Student: The target is acyl carrier protein from Naviculales: MFSAARLVASRVATRATSHAIMGALRPPPPSLAYTMRHFSAPPAFLDPAEVLDRIVTVVKNFDQVDPAKVNPAVKFADDLGLDSLDIVEVVMAIEDEFAIEIPDQEADKMSSIADAVEYISTHPMAK
The starting nanobody, numbered sequentially, is: QVQLVESGGGLVQPGRSLRLSCAASGYLSRFILVAWYRQAPGKQRELVASIFNSGATWYADSVKGRFTISRDNGKNTVYLQMNSLKPEDTAVYYCNVGVKEYWGQGTQVTVSS

Predicted starting complex, target first:
């Protein structure tokens, strides 16, 4: 009954990542199926200037937002007049733009464009 | 707690330049960004330029191409280089790190013939 399982493990995928196998180790990833001896490069963070530009654009396109009021220092509620539902929708639009999920705890702390820029610029998986 | 002190304002003729300084008594790196605002008589305070810890910058359309924000990590200071000054740039200029309740005295910039 192993036949199907074992043959899957060959050929191709294995190399990407002949992972160092670790008992007390980190949770991810590739490690077992692909185990690797050489390290991979650290994740590449997005350019903060690009992140700023993309977030500003997302917020300016939001229906309830006056584009003329948008700048890096604006607070979503205090300066743009967004209510709590609007802010959730803005955070979701940012998630969609950068292809990530923002945990509720981090989303609750995200009160300004600057907060969003900082979070995304330091996110290893943002695209 | 960081304290911010603005300086470098003055009276200048149109077309001239000034450089404003924002000196900090604490580490500016504690804050996501540092920004210059201005307030003209009878108007609301508006953001002019900002610089993130990462070095990313943003400018209001009215000053883009004429003003340059920069920082000197060795001096824990943020600058606003203002070129090609216009009478419309006349205002009190403030620096801030996003603490809306704290505004210093600012520095007066007057552009007049």
């Amino acid at each position: 009954m192993f036949s199907a399982a074992r043959l899957v493990a060959s050929r191709v995928a294995t190399r990407a990542t002949s992972h160092a196998i670790m008992g007390a180790l980190r949770p991810p990833p590739p490690s077992l199926a692909y185990t690797m001896r050489h390290f991979s490069a650290p994740p590449a963070f997005l350019d903060p200037a690009e992140v700023l530009d993309r977030i500003v654009t997302v917020v300016k396109n939001f229906d309830q937002v006056d584009p003329a009021k948008v700048n890096p220092a604006v607070k979503f509620a205090d300066d743009l007049g967004l209510d709590s539902l609007d802010i959730v929708e803005v955070v979701m639009a940012i998630e969609d733009e950068f292809a990530i999920e923002i945990p509720d705890q981090e989303a609750d702390k995200m009160s300004s464009i600057a907060d969003a820029v900082e979070y995304i610029s330091t996110h290893p998986m943002a695209k | 707690q960081v304290q911010l002190v603005e300086s470098g304002g003055g009276l200048v003729q149109p077309g001239r330049s000034l450089r404003l300084s924002c000196a900090a008594s604490g580490y500016l790196s504690r804050f996501i960004l540092v920004a210059w605002y201005r307030q003209a008589p009878g108007k609301q305070r508006e953001l002019v330029a900002s610089i993130f810890n990462s070095g990313a910058t943003w400018y209001a359309d009215s000053v883009k191409g004429r003003f340059t924000i920069s920082r000197d990590n060795g001096k824990n200071t943020v600058y606003l280089q203002m070129n090609s000054l216009k009478p419309e740039d006349t205002a009190v200029y403030y620096c801030n790190v996003g603490v809306k309740e704290y505004w210093g005295q600012g520095t007066q910039v007057t552009v007049s013939s």

Tutor: All structures and binding effects here come from computation rather than measurement.

Student: Would V34L/A56V hurt the binder's grip on the target?

Tutor: No, it is predicted to improve it, and this variant becomes the reference. In the binder's CDR2, Val56 rests against target Pro48 and Ala49 as alanine does, but offers them more nonpolar surface. Position 34, in CDR1, makes no lasting contact with either side chain, although its neighbour Leu33 gains contact with target Ala114. Either edit could be responsible for the improvement.

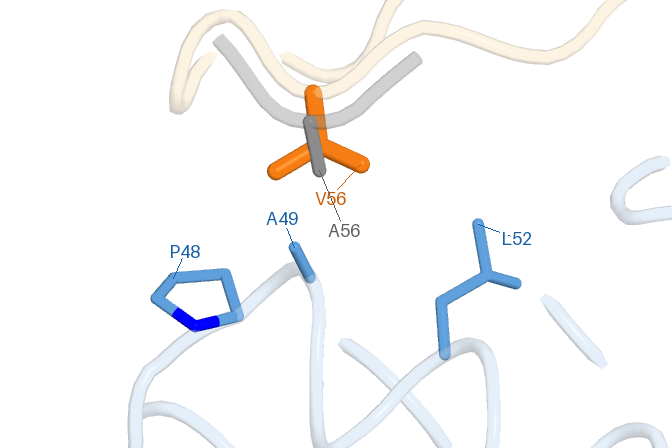
A56V beside target Pro48, Ala49 and Leu52, with the old side chain gray, the new one orange and target residues blue. Dashes in these pictures mark polar contacts in a single prediction; the text goes by what most predictions agree on, which may be fewer bonds.

Student: With L33G, does the binder become less sticky toward the target?

Tutor: Yes, it is predicted to be far less sticky. In the reference, binder Leu33 lies against target Pro72, Ala73 and Ala114. Glycine removes that side chain and makes the backbone more flexible, and no reliable bound arrangement emerges. The leucine probably serves as a hydrophobic anchor.

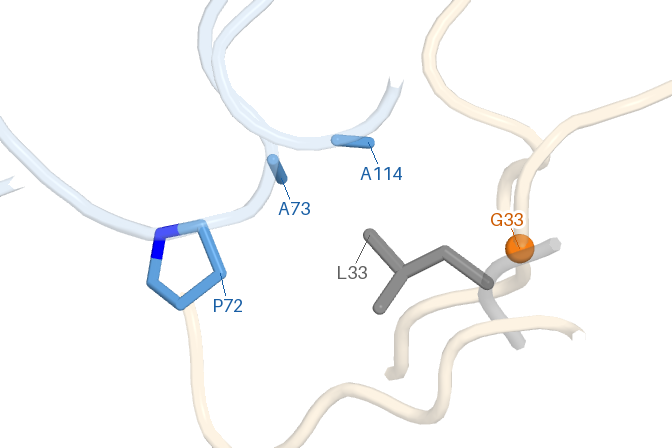
L33G with target Pro72, Ala73 and Ala114.

Student: Summarise the binding consequence of L33F/W58Y.

Tutor: Reduced binding, as modelled. Binder Phe33 keeps leucine's partners, and Tyr58 in CDR2 meets target Asn71 and Pro72 as tryptophan does. However, binder Ile32 loses target Ala114. The rigid phenyl ring may shift its neighbour, or the smaller tyrosine may cover its patch less well.

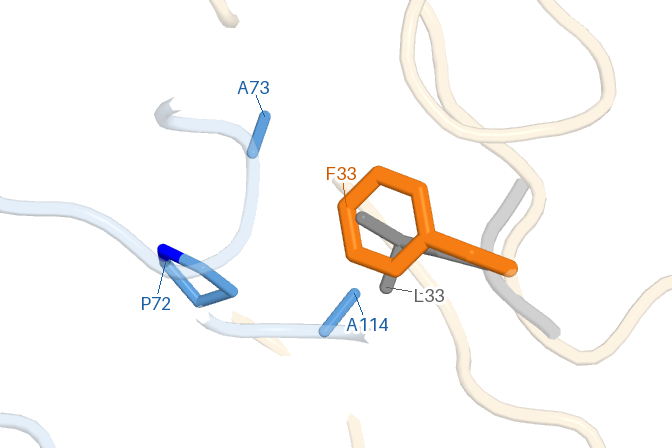
L33F with target Pro72, Ala73 and Ala114.

Student: With I32P/S54R, is binding tightened or loosened?

Tutor: Greatly loosened, by the look of the prediction. In the binder's CDR1, Ile32 touches target Ala114 and Glu118, whereas proline keeps only Glu118 and constrains the backbone. In CDR2, Arg54 still meets target Pro48, but puts a large charged group in place of a small serine beside a nonpolar ring. Both could contribute.

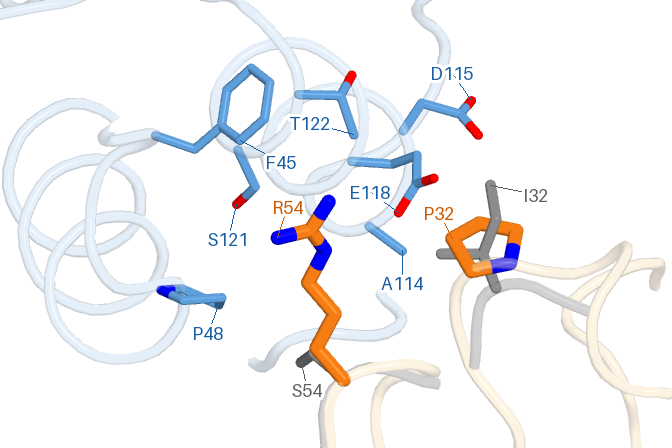
I32P/S54R amid target residues including Pro48, Ala114 and Glu118.

Student: In what direction, if any, would I32L/V56L move binding?

Tutor: Downward, according to the prediction. Binder Leu32 retains isoleucine's contacts. Leu56 keeps target Pro48 and Ala49 and reaches target Leu52, which binder Trp58 now touches too. Meanwhile, binder Phe52 loses that leucine and Ser54 loses target Pro48. The longer side chain at 56 may displace its neighbours, though I32L could also matter.

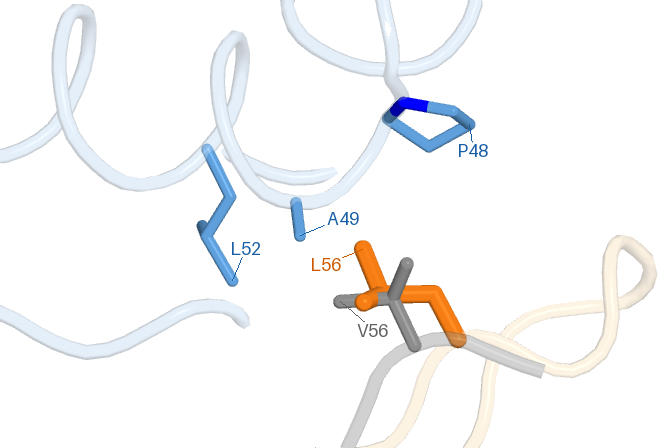
V56L with target Pro48, Ala49 and Leu52.

Student: Would F52P/S54L weaken the binder's hold?

Tutor: Yes, the expected weakening is large. Binder Phe52, in CDR2, spans target Leu52, Pro72, Ala114 and Val117, while proline holds none of them. Leu54 leaves target Pro48 and only grazes Glu118 and Thr122. Binder Ile32 picks up target Asp115, but Leu33 loses Pro72 and Val56 loses Pro48. Removing the ring from that hydrophobic patch is a plausible cause, although the edits are not separated.

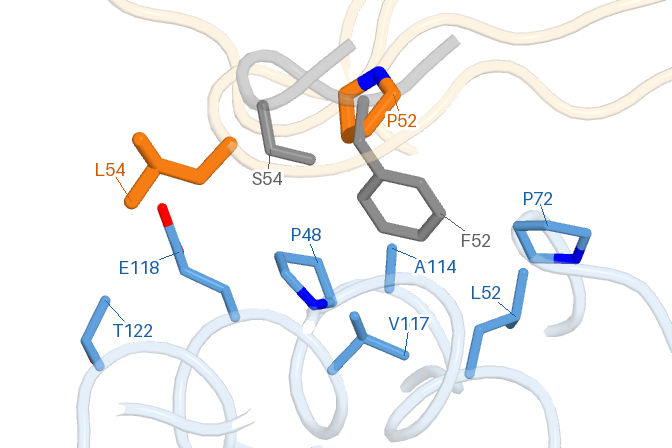
F52P/S54L amid target residues including Pro48, Leu52, Pro72, Ala114 and Val117.

Student: Does K100G make the binder less sticky?

Tutor: No, it is predicted to be stickier, and this becomes the reference, keeping V34L/A56V. Binder Lys100, in CDR3, forms a salt bridge with target Asp79 in the starting design, but has no persistent contact once the first round's edits are in. Glycine has none either, so contacts do not explain the gain. Perhaps it lets the loop settle more comfortably.

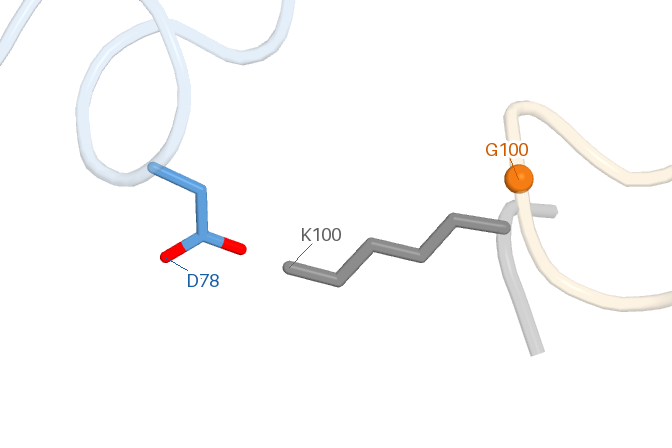
K100G with target Asp78.

Student: Sum up what I32A/L33F does to binding.

Tutor: It sharply reduces predicted binding. Binder Phe33 again touches target Pro72, Ala73 and Ala114, but Ala32 keeps only Glu118 and loses Ala114. A methyl group is probably too short to replace isoleucine there, and the neighbouring ring may add to the cost.

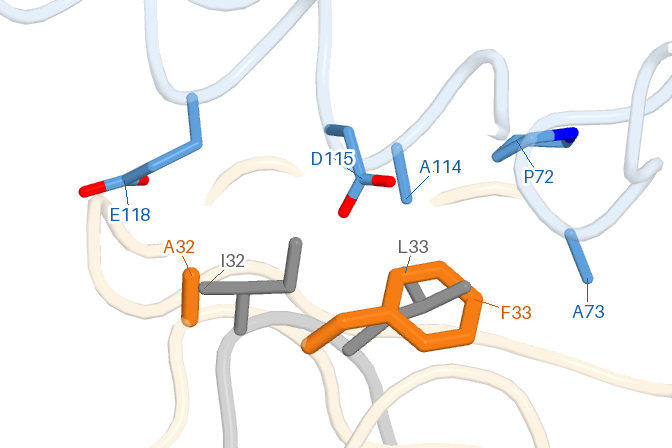
I32A/L33F with target Pro72, Ala73, Ala114, Asp115 and Glu118.

Student: Is binding tighter or looser with F52W?

Tutor: Much looser, as computed. Binder Trp52 touches the same target residues as phenylalanine, yet binder Leu33 loses target Ala114 and Ser54 loses target Pro48. The larger ring system seems to push its neighbours off the surface, so this patch appears to have a size limit.

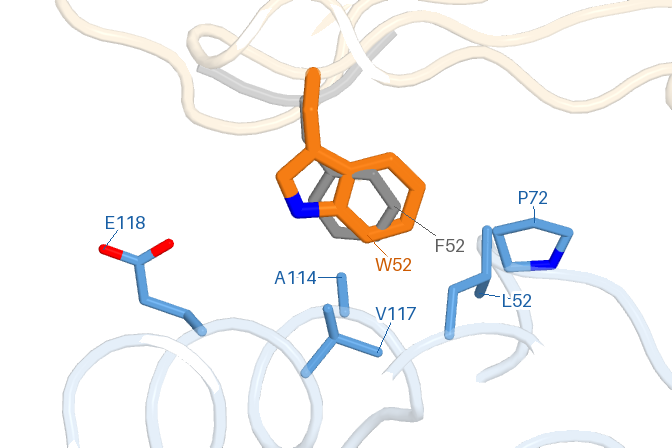
F52W with target Leu52, Pro72, Ala114, Val117 and Glu118.

Student: Which way, if any, would V56M move binding?

Tutor: Downward, in the prediction. Like leucine at this position, binder Met56 adds target Leu52 to valine's contacts with Pro48 and Ala49. Again, binder Phe52 loses that leucine and Ser54 loses target Pro48. With no accompanying edit, this supports the inference that a long side chain at 56 gains its reach at its neighbours' expense.

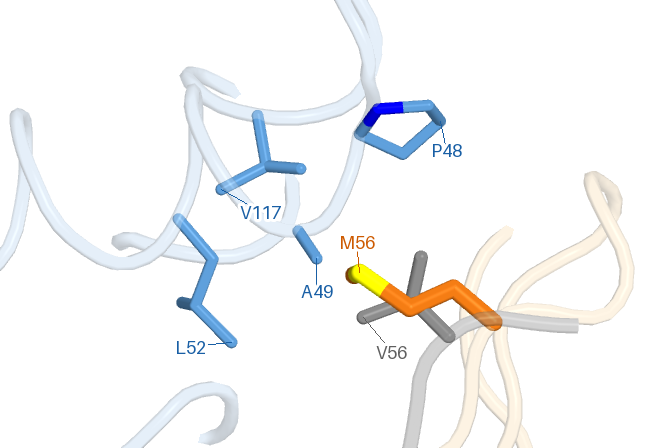
V56M with target Pro48, Ala49, Leu52 and Val117.

Student: Would L33Y/S50T hurt the grip?

Tutor: Yes, severely, going by the prediction. In the reference, binder Leu33 covers target Pro72, Ala73 and Ala114, while Ser50 in CDR2 just brushes Pro72. The variant has no dependable placement on the target, so its contacts cannot be read. Tyrosine brings bulk and a hydroxyl to a nonpolar spot, and threonine adds a methyl nearby, so crowding is possible.

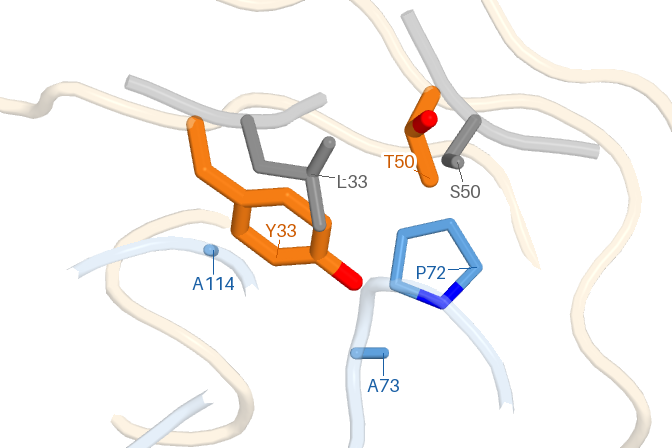
L33Y/S50T with target Pro72, Ala73 and Ala114.

Student: With L33R/F52I, does the binder lose stickiness?

Tutor: Yes, it is expected to lose a great deal, and the bound arrangement is again uncertain. Binder Leu33 and Phe52 both lean on target Pro72 and Ala114 in the reference. Arginine introduces a charge that is costly to bury, and isoleucine lacks the ring's broad face, so together they may undo the hydrophobic centre.

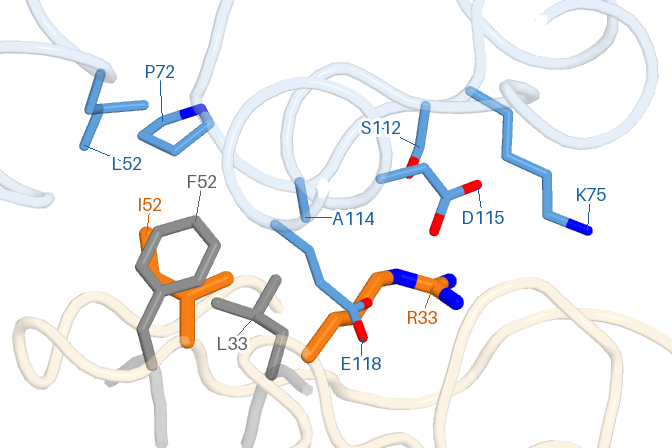
L33R/F52I amid target residues including Leu52, Pro72 and Ala114.

Student: Summarise the effect of L33F/W58Y on the present reference, which carries Gly100.

Tutor: Greatly reduced binding is predicted. As before, binder Phe33 and Tyr58 keep the contacts of the residues they replace, while Ile32 loses target Ala114. The drop is larger against this reference, and the contacts do not show why.

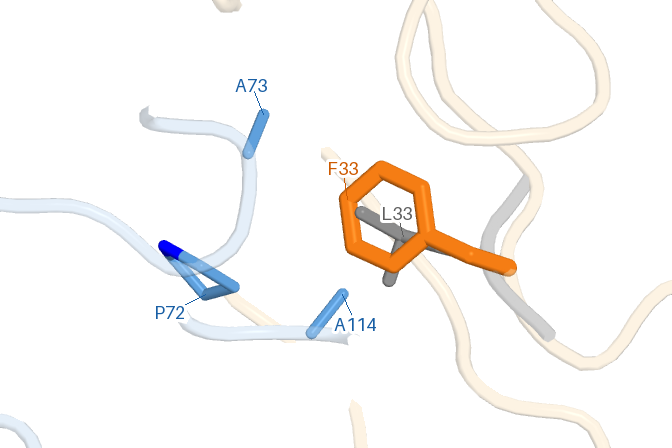
L33F beside target Pro72, Ala73 and Ala114.

Student: Does L33V tighten or loosen binding?

Tutor: It loosens it greatly, as modelled. Binder Val33 keeps target Ala114 but loses Pro72 and Ala73. Valine is hydrophobic too, but it is shorter than leucine and branches closer to the backbone, so it apparently cannot bridge the target's loop and helix.

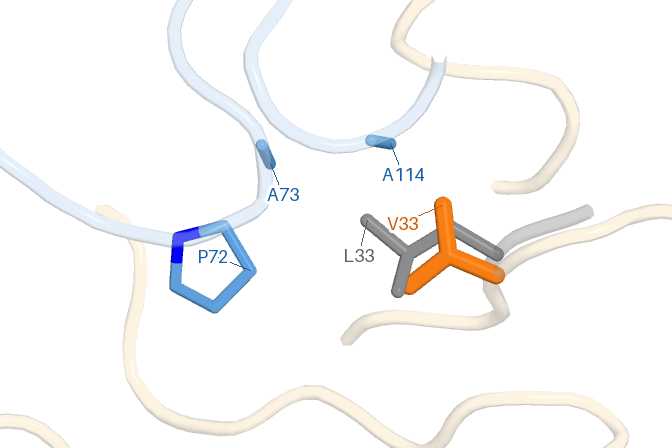
L33V with target Pro72, Ala73 and Ala114.

Student: In what direction would L33V/V99G move binding, if at all?

Tutor: Steeply downward, by the prediction, with no trustworthy bound structure. In the reference, binder Val99 in CDR3 lies against target Ala73 and Lys75 and makes a backbone hydrogen bond to Lys75. Glycine removes that side chain and may loosen the backbone. L33V is already costly alone, so the share due to V99G is unclear.

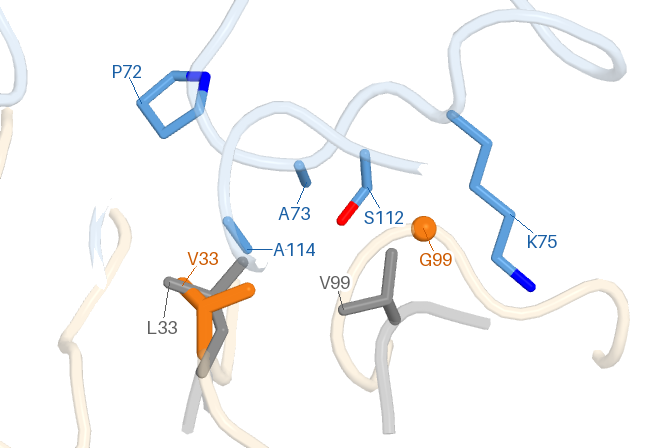
L33V/V99G amid target residues including Pro72, Ala73, Lys75 and Ala114.

Student: Would I32L/S50N harm the binder's hold?

Tutor: Yes, predicted binding is much weaker. Binder Leu32 keeps target Ala114 and Glu118, and Asn50 presses on target Pro72, which serine only skims. The contacts offer no clear explanation. A polar amide may suit that nonpolar ring poorly, or isoleucine's branching may matter at 32.

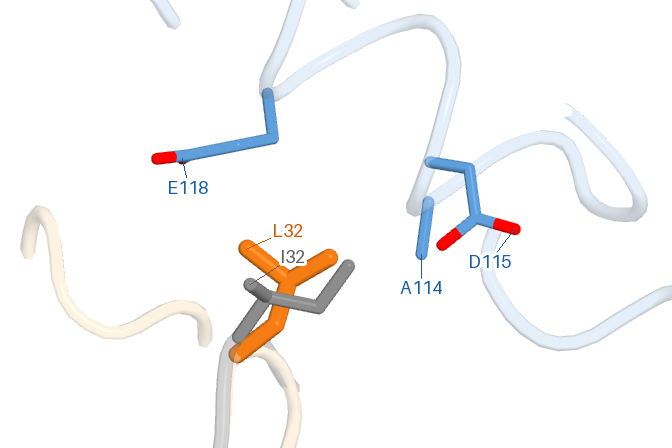
I32L with target Ala114, Asp115 and Glu118.

Student: Which design comes out best overall?

Tutor: The one carrying V34L/A56V/K100G. It is predicted to bind far better than the start, with a confidently modelled interface. Its sequence is: QVQLVESGGGLVQPGRSLRLSCAASGYLSRFILLAWYRQAPGKQRELVASIFNSGVTWYADSVKGRFTISRDNGKNTVYLQMNSLKPEDTAVYYCNVGVGEYWGQGTQVTVSS

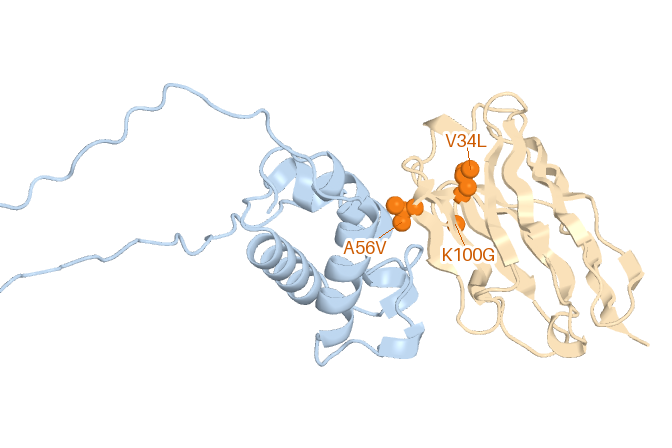
The whole final complex, with the target pale blue, the binder pale orange and side chains that differ from the start as orange spheres.

Student: What does this target want from a binder?

Tutor: The predictions favor nonpolar side chains of closely matched size. At the centre, binder Leu33 bridges target Pro72, Ala73 and Ala114, and binder Phe52 covers target Leu52, Pro72, Ala114 and Val117. Beside them, the preferred design has Ile32 against target Ala114 and Glu118, and small Ser54 and compact Val56 at target Pro48.

Along the target's loop, it keeps binder Trp58 on Asn71 and Pro72, framework Leu47 on Asn71 and Ala73, and Val99 on Ala73 and Lys75, with its backbone hydrogen bond. Glycine is favored over lysine at binder position 100, despite making no lasting contact.

Single edits argue against shrinking binder Leu33, enlarging Phe52 or lengthening Val56. Paired edits, less conclusively, argue against rings or charge at 33, losing the ring at 52, replacing Ile32 or Trp58, and adding bulk at 50 or 54. Above all, the predictions favor side chains that fill their own patch while leaving their neighbours' contacts intact.